# Substitutions in a minibinder against a metal-sensing transcriptional repressor

The target is a metal-sensing transcriptional repressor from Bacillales.

Target sequence: MEKQQIEKESCSVHQVRKSHHSEKIKKNLMNRLNRIEGQVRGVKGLIEKDTYCDDVLNQIASIQSSLNSVGKLLLEHHMKSCVIERFQEGDQEVIDELLTTMHKLMK

Starting binder sequence: SIRRLEELIRKSEFLDGLFQQILDQLDQEIAANQAELEAAIAAGDTAGATEVAEFQEDLKSIREFFAELQQALQRIIERKREELRRLQ

This is the structural model for those sequences.
Amino acid sequence: MEKQQIEKESCSVHQVRKSHHSEKIKKNLMNRLNRIEGQVRGVKGLIEKDTYCDDVLNQIASIQSSLNSVGKLLLEHHMKSCVIERFQEGDQEVIDELLTTMHKLMK
Amino acid sequence: SIRRLEELIRKSEFLDGLFQQILDQLDQEIAANQAELEAAIAAGDTAGATEVAEFQEDLKSIREFFAELQQALQRIIERKREELRRLQ
Repeated sequence: MEKQQIEKESCSVHQVRKSHHSEKIKKNLMNRLNRIEGQVRGVKGLIEKDTYCDDVLNQIASIQSSLNSVGKLLLEHHMKSCVIERFQEGDQEVIDELLTTMHKLMK
Repeated sequence: SIRRLEELIRKSEFLDGLFQQILDQLDQEIAANQAELEAAIAAGDTAGATEVAEFQEDLKSIREFFAELQQALQRIIERKREELRRLQ
């Protein structure tokens, strides 16, 4: 609990002080997610029309690429707000945390 | 201890490899997004082209961030390798 609360306080301080910057990033993420949502609806339409598998798979690959980019953007902001100082100090726990997080982002 | 330092170096070098994989993926994503931008321009879709161009800038900024992070990690690895040499 205390460890988790300490991490929240560090991130929350950045989020509060950078609400203007955080709102811009949130808007960009929401716009991209809305586009992805439309792409998913597009795949449903392709399936309903019995579209060739290659065309459907190409659209799915596009959605996957877009989601990976959103994930990388979120990681960038996490690293800038919470992790950079610990990383530069060589904190071994941060290295382990980064390995775990990067595994989730990598295919 | 020497063993703990060696383990940290090995983990950091593995993480360096993961950063390189992310940079390679971003290069592919940037190329794909560039093709989308060119298609929107060719179609005369000005609003779509603007949106794709803004995302292209985001991708390039993310790439620069991970590249700088990889360089920082490489400096940390070298510092730790030097520390290890002093203990031996």

Every structure and every change in binding described here is computed, and none has been measured.

## L69Q

Q: What happens when Leu69, in helix 2 of the starting binder, becomes glutamine?

A: L69Q is predicted to bind far better and becomes the reference, the design on which later steps build and against which they are judged. Leu69 lies against target Met79 and Phe87. Gln69 keeps both, reaches target Ile84 and hydrogen-bonds to target Gln88. Binder Leu15 and Leu18 also gain contact with target Met102, and binder Phe19 with target Met79. Glutamine probably suits a hydrophobic site with a polar partner at its edge.

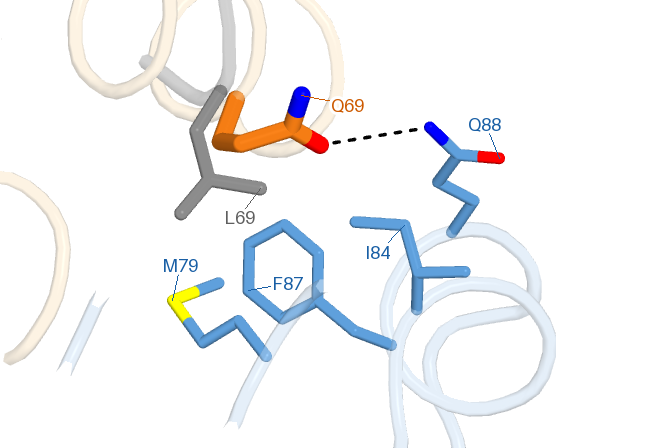
L69Q beside target Met79, Ile84, Phe87 and Gln88, with the old side chain in gray, the new one in orange and the target's residues in blue. These views use one predicted model apiece and draw its polar contacts as dashes; the text follows the consensus of the predictions, so the two can differ.

## I76F

Q: How does phenylalanine fare in place of binder Ile76, further along helix 2?

A: I76F is disfavored by the calculation, so isoleucine stays. Ile76 rests on target Gln88 and the loop residue Gly90, whereas the ring trades Gln88 for Glu89. The smaller branched side chain may fit this helix end more closely.

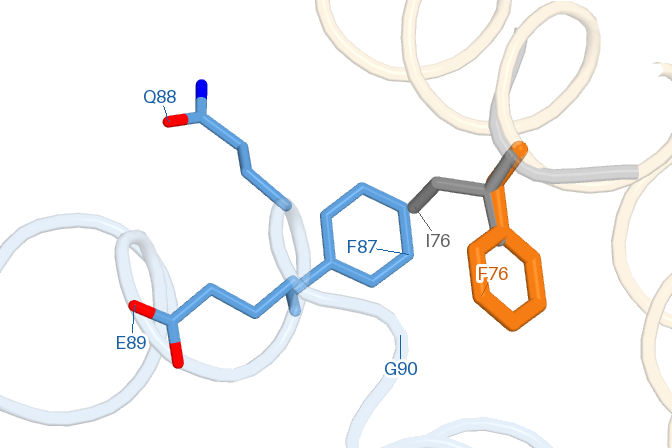
I76F with target Phe87, Gln88, Glu89 and Gly90.

## F14E

Q: What does glutamate do in place of Phe14, in the binder's first helix?

A: Predicted affinity increases with F14E, which joins Gln69 in the reference. Glu14 retains the ring's contact with target Leu99 and adds a hydrogen bond to target His103, which binder Leu18 now touches too. The likely advantage is that glutamate's carbon stem can still pack while its carboxylate accepts a hydrogen bond.

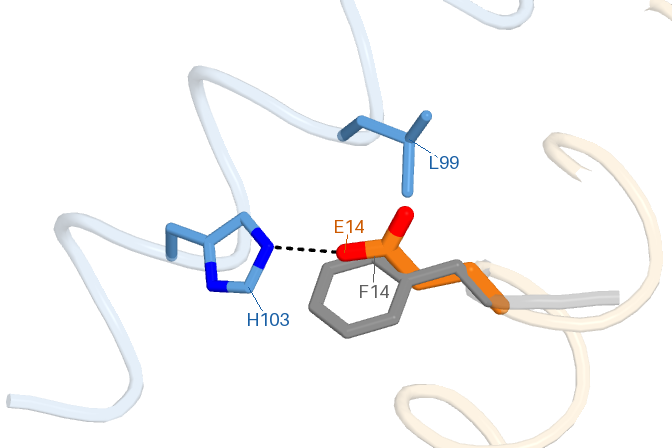
F14E next to target Leu99 and His103.

## Q25E

Q: What if binder Gln25, in helix 1, takes on a negative charge as glutamate?

A: Q25E is predicted to be neutral and is not kept. Gln25 hydrogen-bonds to target Lys72 and lies against both that lysine and target Met106. Glu25 stays against Lys72 and forms a salt bridge with it, but leaves Met106. The gain and the loss may cancel.

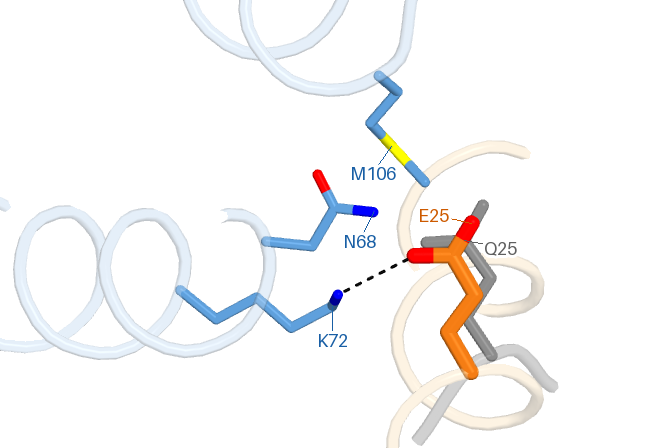
Q25E among target Asn68, Lys72 and Met106.

## F66M

Q: How does methionine compare with Phe66 in the binder's second helix?

A: F66M comes out about level in the prediction, and the reference keeps phenylalanine. Both side chains contact target Leu75 and Glu76, suggesting that a flexible hydrophobic chain can do the ring's job here.

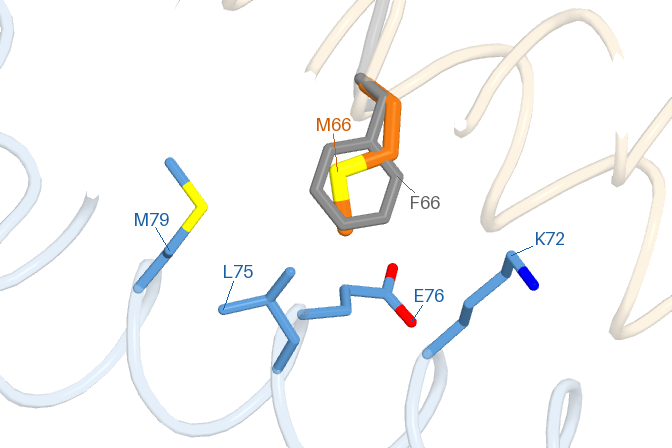
F66M with target Lys72, Leu75, Glu76 and Met79.

## V52A

Q: What follows from trimming binder Val52, in helix 2, to alanine?

A: Predicted affinity is essentially unchanged by V52A, so valine remains. Neither residue makes a lasting contact with the target in this comparison, so there is presumably little to lose.

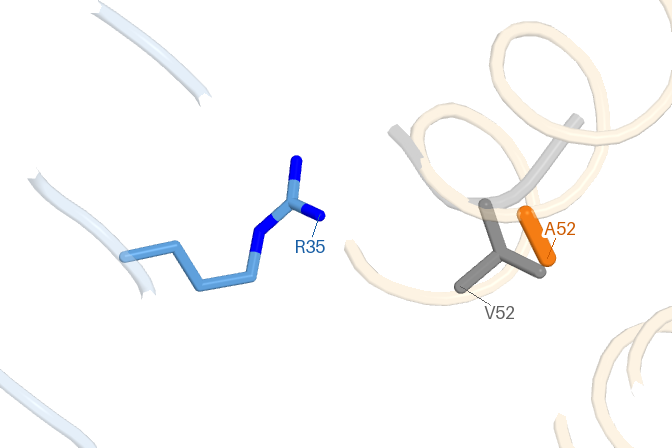
V52A shown with target Arg35.

## F19Y

Q: What is the effect of adding a hydroxyl to binder Phe19, in helix 1, to make tyrosine?

A: F19Y is predicted to be strongly deleterious and is dropped. Both rings sit against target Met79, Phe87 and Met102, so the contacts alone do not explain the result. One possibility is that the hydroxyl is buried among these nonpolar side chains without a hydrogen-bond partner.

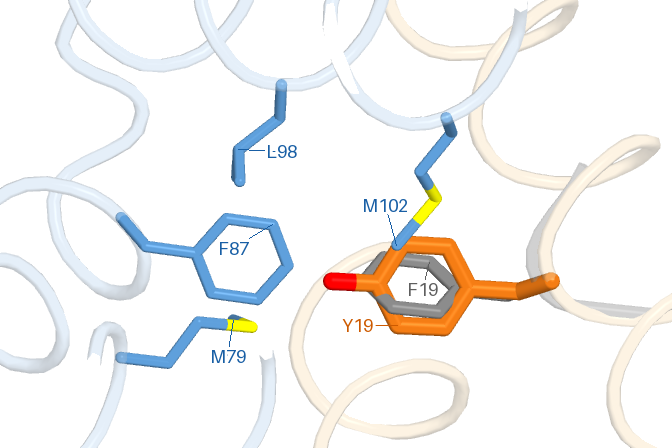
F19Y among target Met79, Phe87, Leu98 and Met102.

## E36D

Q: What happens if binder Glu36, in helix 1, is shortened to aspartate?

A: The calculation has no real preference about E36D, and Glu36 stays. The substitution preserves the negative charge, and neither side chain engages the target consistently at this step.

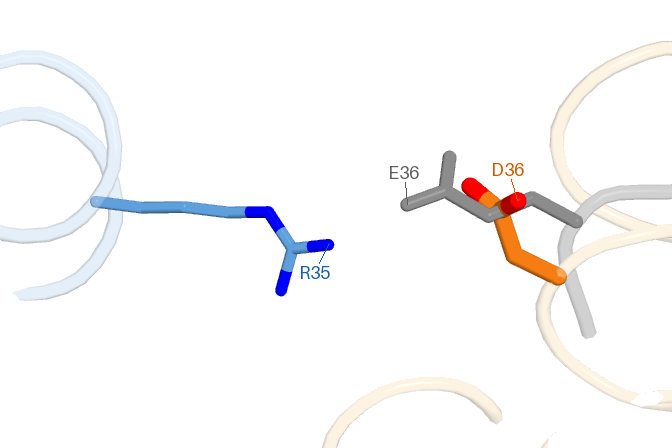
E36D shown with target Arg35.

## F65Q

Q: How does glutamine fare in place of Phe65, in the binder's second helix?

A: F65Q comes out far behind in the prediction, leaving the reference as it is. Phe65 spans target Glu76, Met79, Lys80 and Ile84, while glutamine reaches only Glu76. Packing is also lost between binder Leu15 and target Ile95, binder Gln25 and target Lys72, and binder Gln69 and target Ile84. The broad nonpolar ring seems to cover this patch and help seat the surrounding interface.

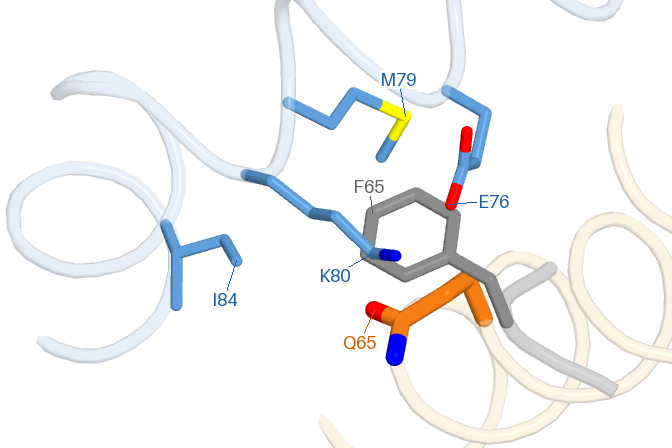
F65Q with target Glu76, Met79, Lys80 and Ile84.

## R79M

Q: What if binder Arg79, late in helix 2, gives way to uncharged methionine?

A: R79M is predicted to bind about as well as the reference and is not carried forward. Arginine only grazes target Gln88 and Glu89, and methionine finds no regular partner. The charge appears to contribute little.

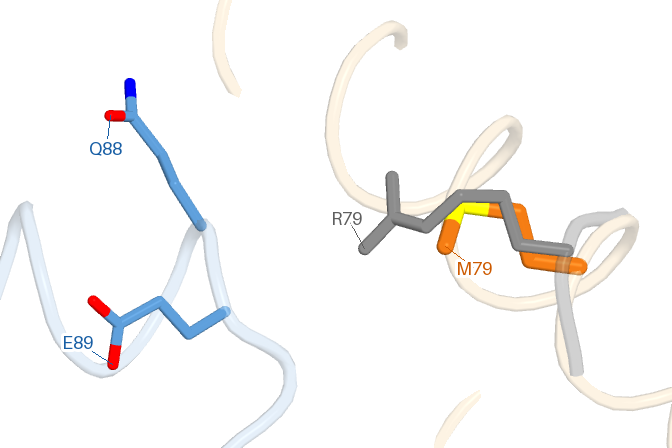
R79M shown with target Gln88 and Glu89.

## Q69W

Q: Back at binder position 69 in helix 2, how does tryptophan compare with glutamine?

A: Predicted affinity decreases sharply with Q69W, so Gln69 is retained. Tryptophan keeps contact with target Met79, Ile84 and Phe87 and adds Val83, but gives up the hydrogen bond to target Gln88. Binder Arg79 gains a hydrogen bond to that residue's backbone, while binder Asp58 loses one to target Asn28. Binder Gln25 and Phe65 also stop packing against target Lys72 and Ile84, respectively. Since leucine also trails glutamine in the prediction, a slim side chain that bonds to Gln88 probably matters more than hydrophobic bulk.

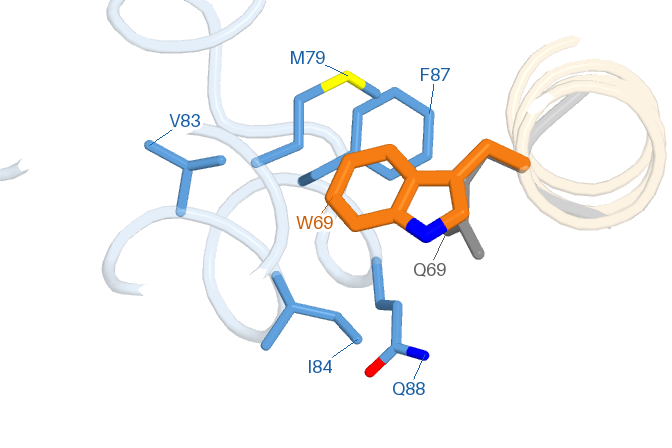
Q69W among target Met79, Val83, Ile84, Phe87 and Gln88.

## F19M

Q: What does methionine do in place of binder Phe19 in helix 1?

A: F19M is predicted to be neutral, and Phe19 stays. Methionine holds on to target Phe87 and Met102, though not target Met79. Together with the tyrosine result, this suggests that being nonpolar matters more here than being aromatic.

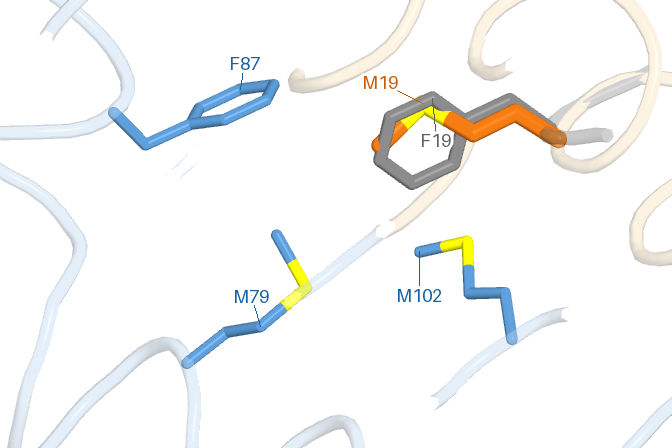
F19M beside target Met79, Phe87 and Met102.

## R79H

Q: How does histidine fare in place of binder Arg79 in helix 2?

A: R79H leaves predicted affinity about where it is, and arginine remains. The faint contact with target Gln88 and Glu89 gives way to no persistent contact at all. As with methionine, the position seems peripheral.

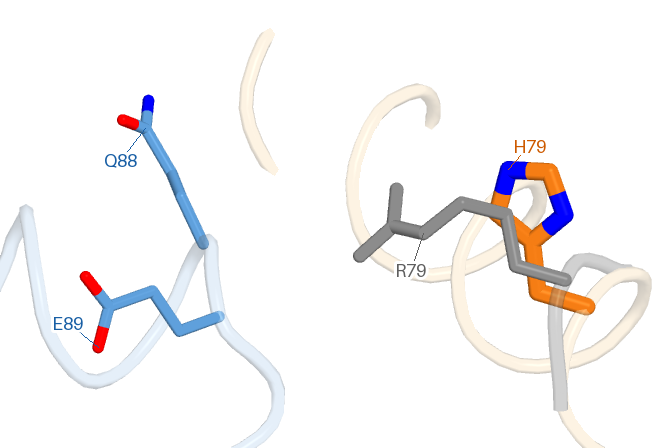
R79H shown with target Gln88 and Glu89.

## F65H

Q: What happens when binder Phe65, in helix 2, is exchanged for another ring, histidine?

A: F65H is heavily disfavored by the calculation and is set aside. Histidine touches target Glu76 but loses target Met79, Lys80 and Ile84. Binder Gln69 also loses its hydrogen bond to target Gln88, and binder Gln25 its packing against target Lys72. Like glutamine, histidine is probably too small and polar to cover this patch.

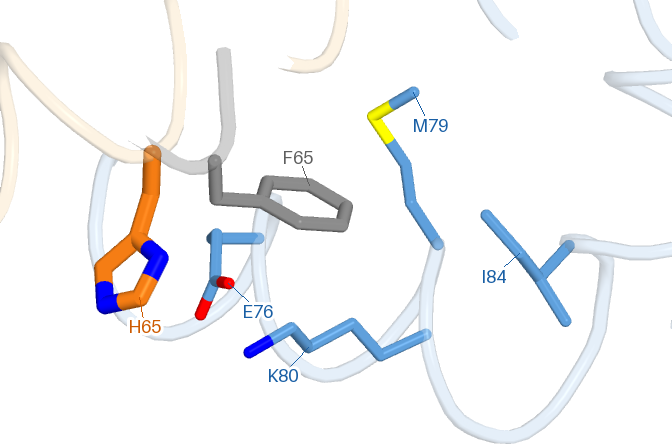
F65H with target Glu76, Met79, Lys80 and Ile84.

## F55N

Q: What if binder Phe55, earlier in helix 2, becomes asparagine?

A: F55N comes out roughly even in the prediction and is not adopted. The ring lies against target Arg32 and Ser69, whereas asparagine hydrogen-bonds to Arg32. On this polar surface, the bond may make up for the lost packing.

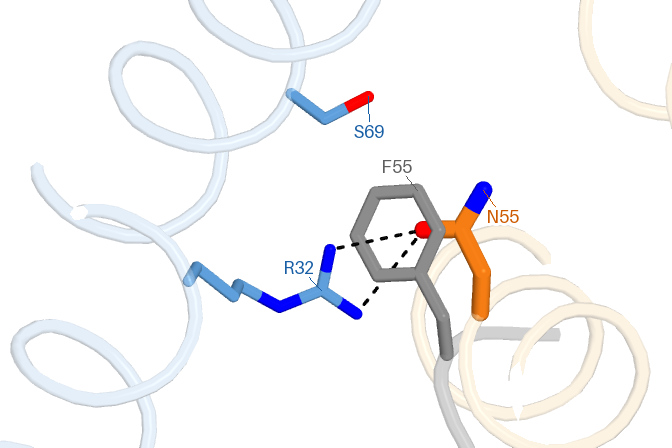
F55N next to target Arg32 and Ser69.

## L15W

Q: What is the effect of enlarging binder Leu15, in helix 1, to tryptophan?

A: L15W is predicted to bind far worse, so the reference keeps leucine. Leu15 nestles among target Ile95, Leu98, Leu99 and Met102. With tryptophan the binder cannot be placed reliably, so its new contacts are unknown. The large ring may simply not fit.

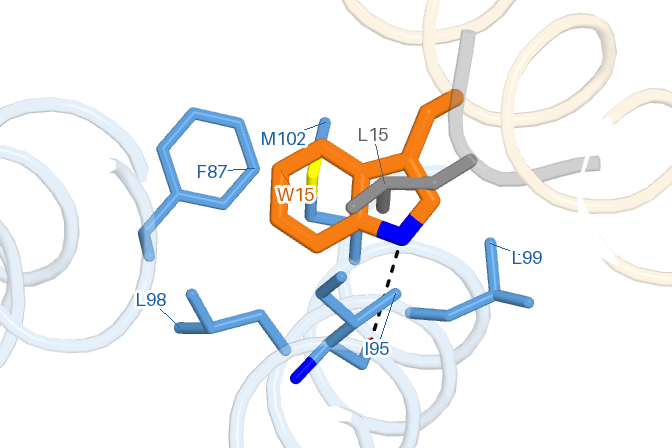
L15W with target Phe87, Ile95, Leu98, Leu99 and Met102.

## I62S

Q: How does serine compare with Ile62 in the binder's second helix?

A: I62S is favored by the calculation and enters the reference. Ile62 leans on target Leu73, while Ser62 instead hydrogen-bonds to target Glu76. Elsewhere, binder Glu29 gains packing against target Asn68 and Lys72. Target Arg32 gains a hydrogen bond with binder Asn33 and loses its salt bridge with binder Asp58. The hydroxyl plausibly suits the nearby carboxylate, and the smaller side chain may let helix 1 settle closer.

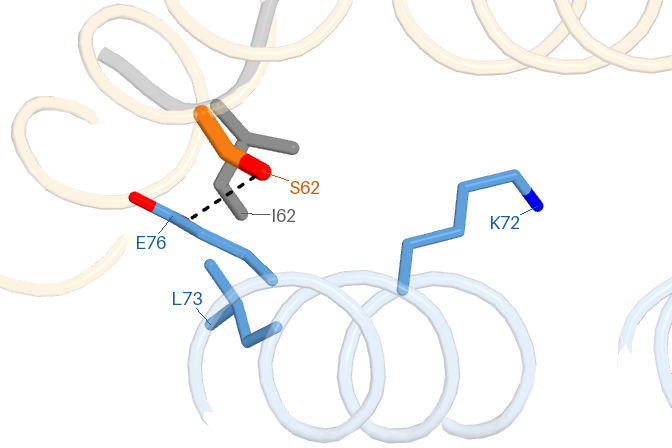
I62S beside target Lys72, Leu73 and Glu76.

## F14E, I62S and L69Q together

The top-ranked variant carries F14E, I62S and L69Q. It is predicted to bind far better than the starting design, and its interface is modelled with confidence.

Final binder sequence: SIRRLEELIRKSEELDGLFQQILDQLDQEIAANQAELEAAIAAGDTAGATEVAEFQEDLKSSREFFAEQQQALQRIIERKREELRRLQ

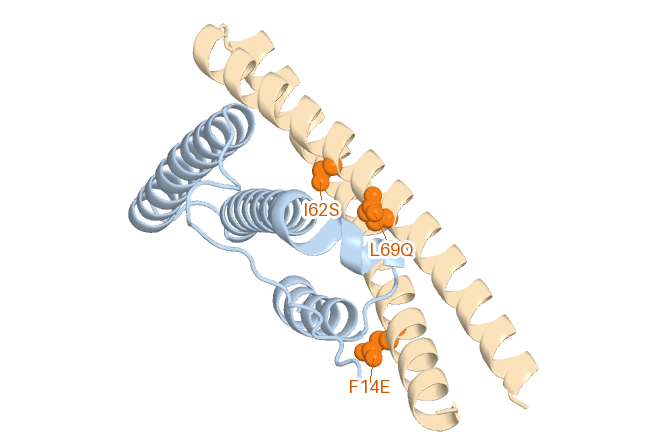
The whole final complex, with the target in pale blue, the binder in pale orange and the side chains that differ from the start as orange spheres.

## What this target wants from a binder

The predictions favor a closely fitted hydrophobic core. Binder Leu15 sits among target Ile95, Leu98, Leu99 and Met102, and binder Phe65 covers target Glu76, Met79, Lys80 and Ile84. Binder positions 19 and 66 each accept phenylalanine or methionine, the former position facing target Phe87 and Met102 and the latter target Leu75 and Glu76.

Around that core, they favor polar side chains with a specific hydrogen-bond partner: binder Gln69 with target Gln88, binder Glu14 with target His103, and binder Ser62 with target Glu76. Gln69, which both packs and bonds, brings the largest predicted gain. The final model also has salt bridges from binder Lys11 to target Asp96 and from binder Glu29 to target Lys72, though no substitution tests them. The changes tried at binder positions 25, 36, 52, 55 and 79 make little predicted difference.

What the predictions argue against in the binder is tryptophan at 15 or 69, tyrosine at 19, glutamine or histidine at 65 and, less severely, phenylalanine at 76. Extra bulk and added polarity both appear costly where a side chain already fits the core.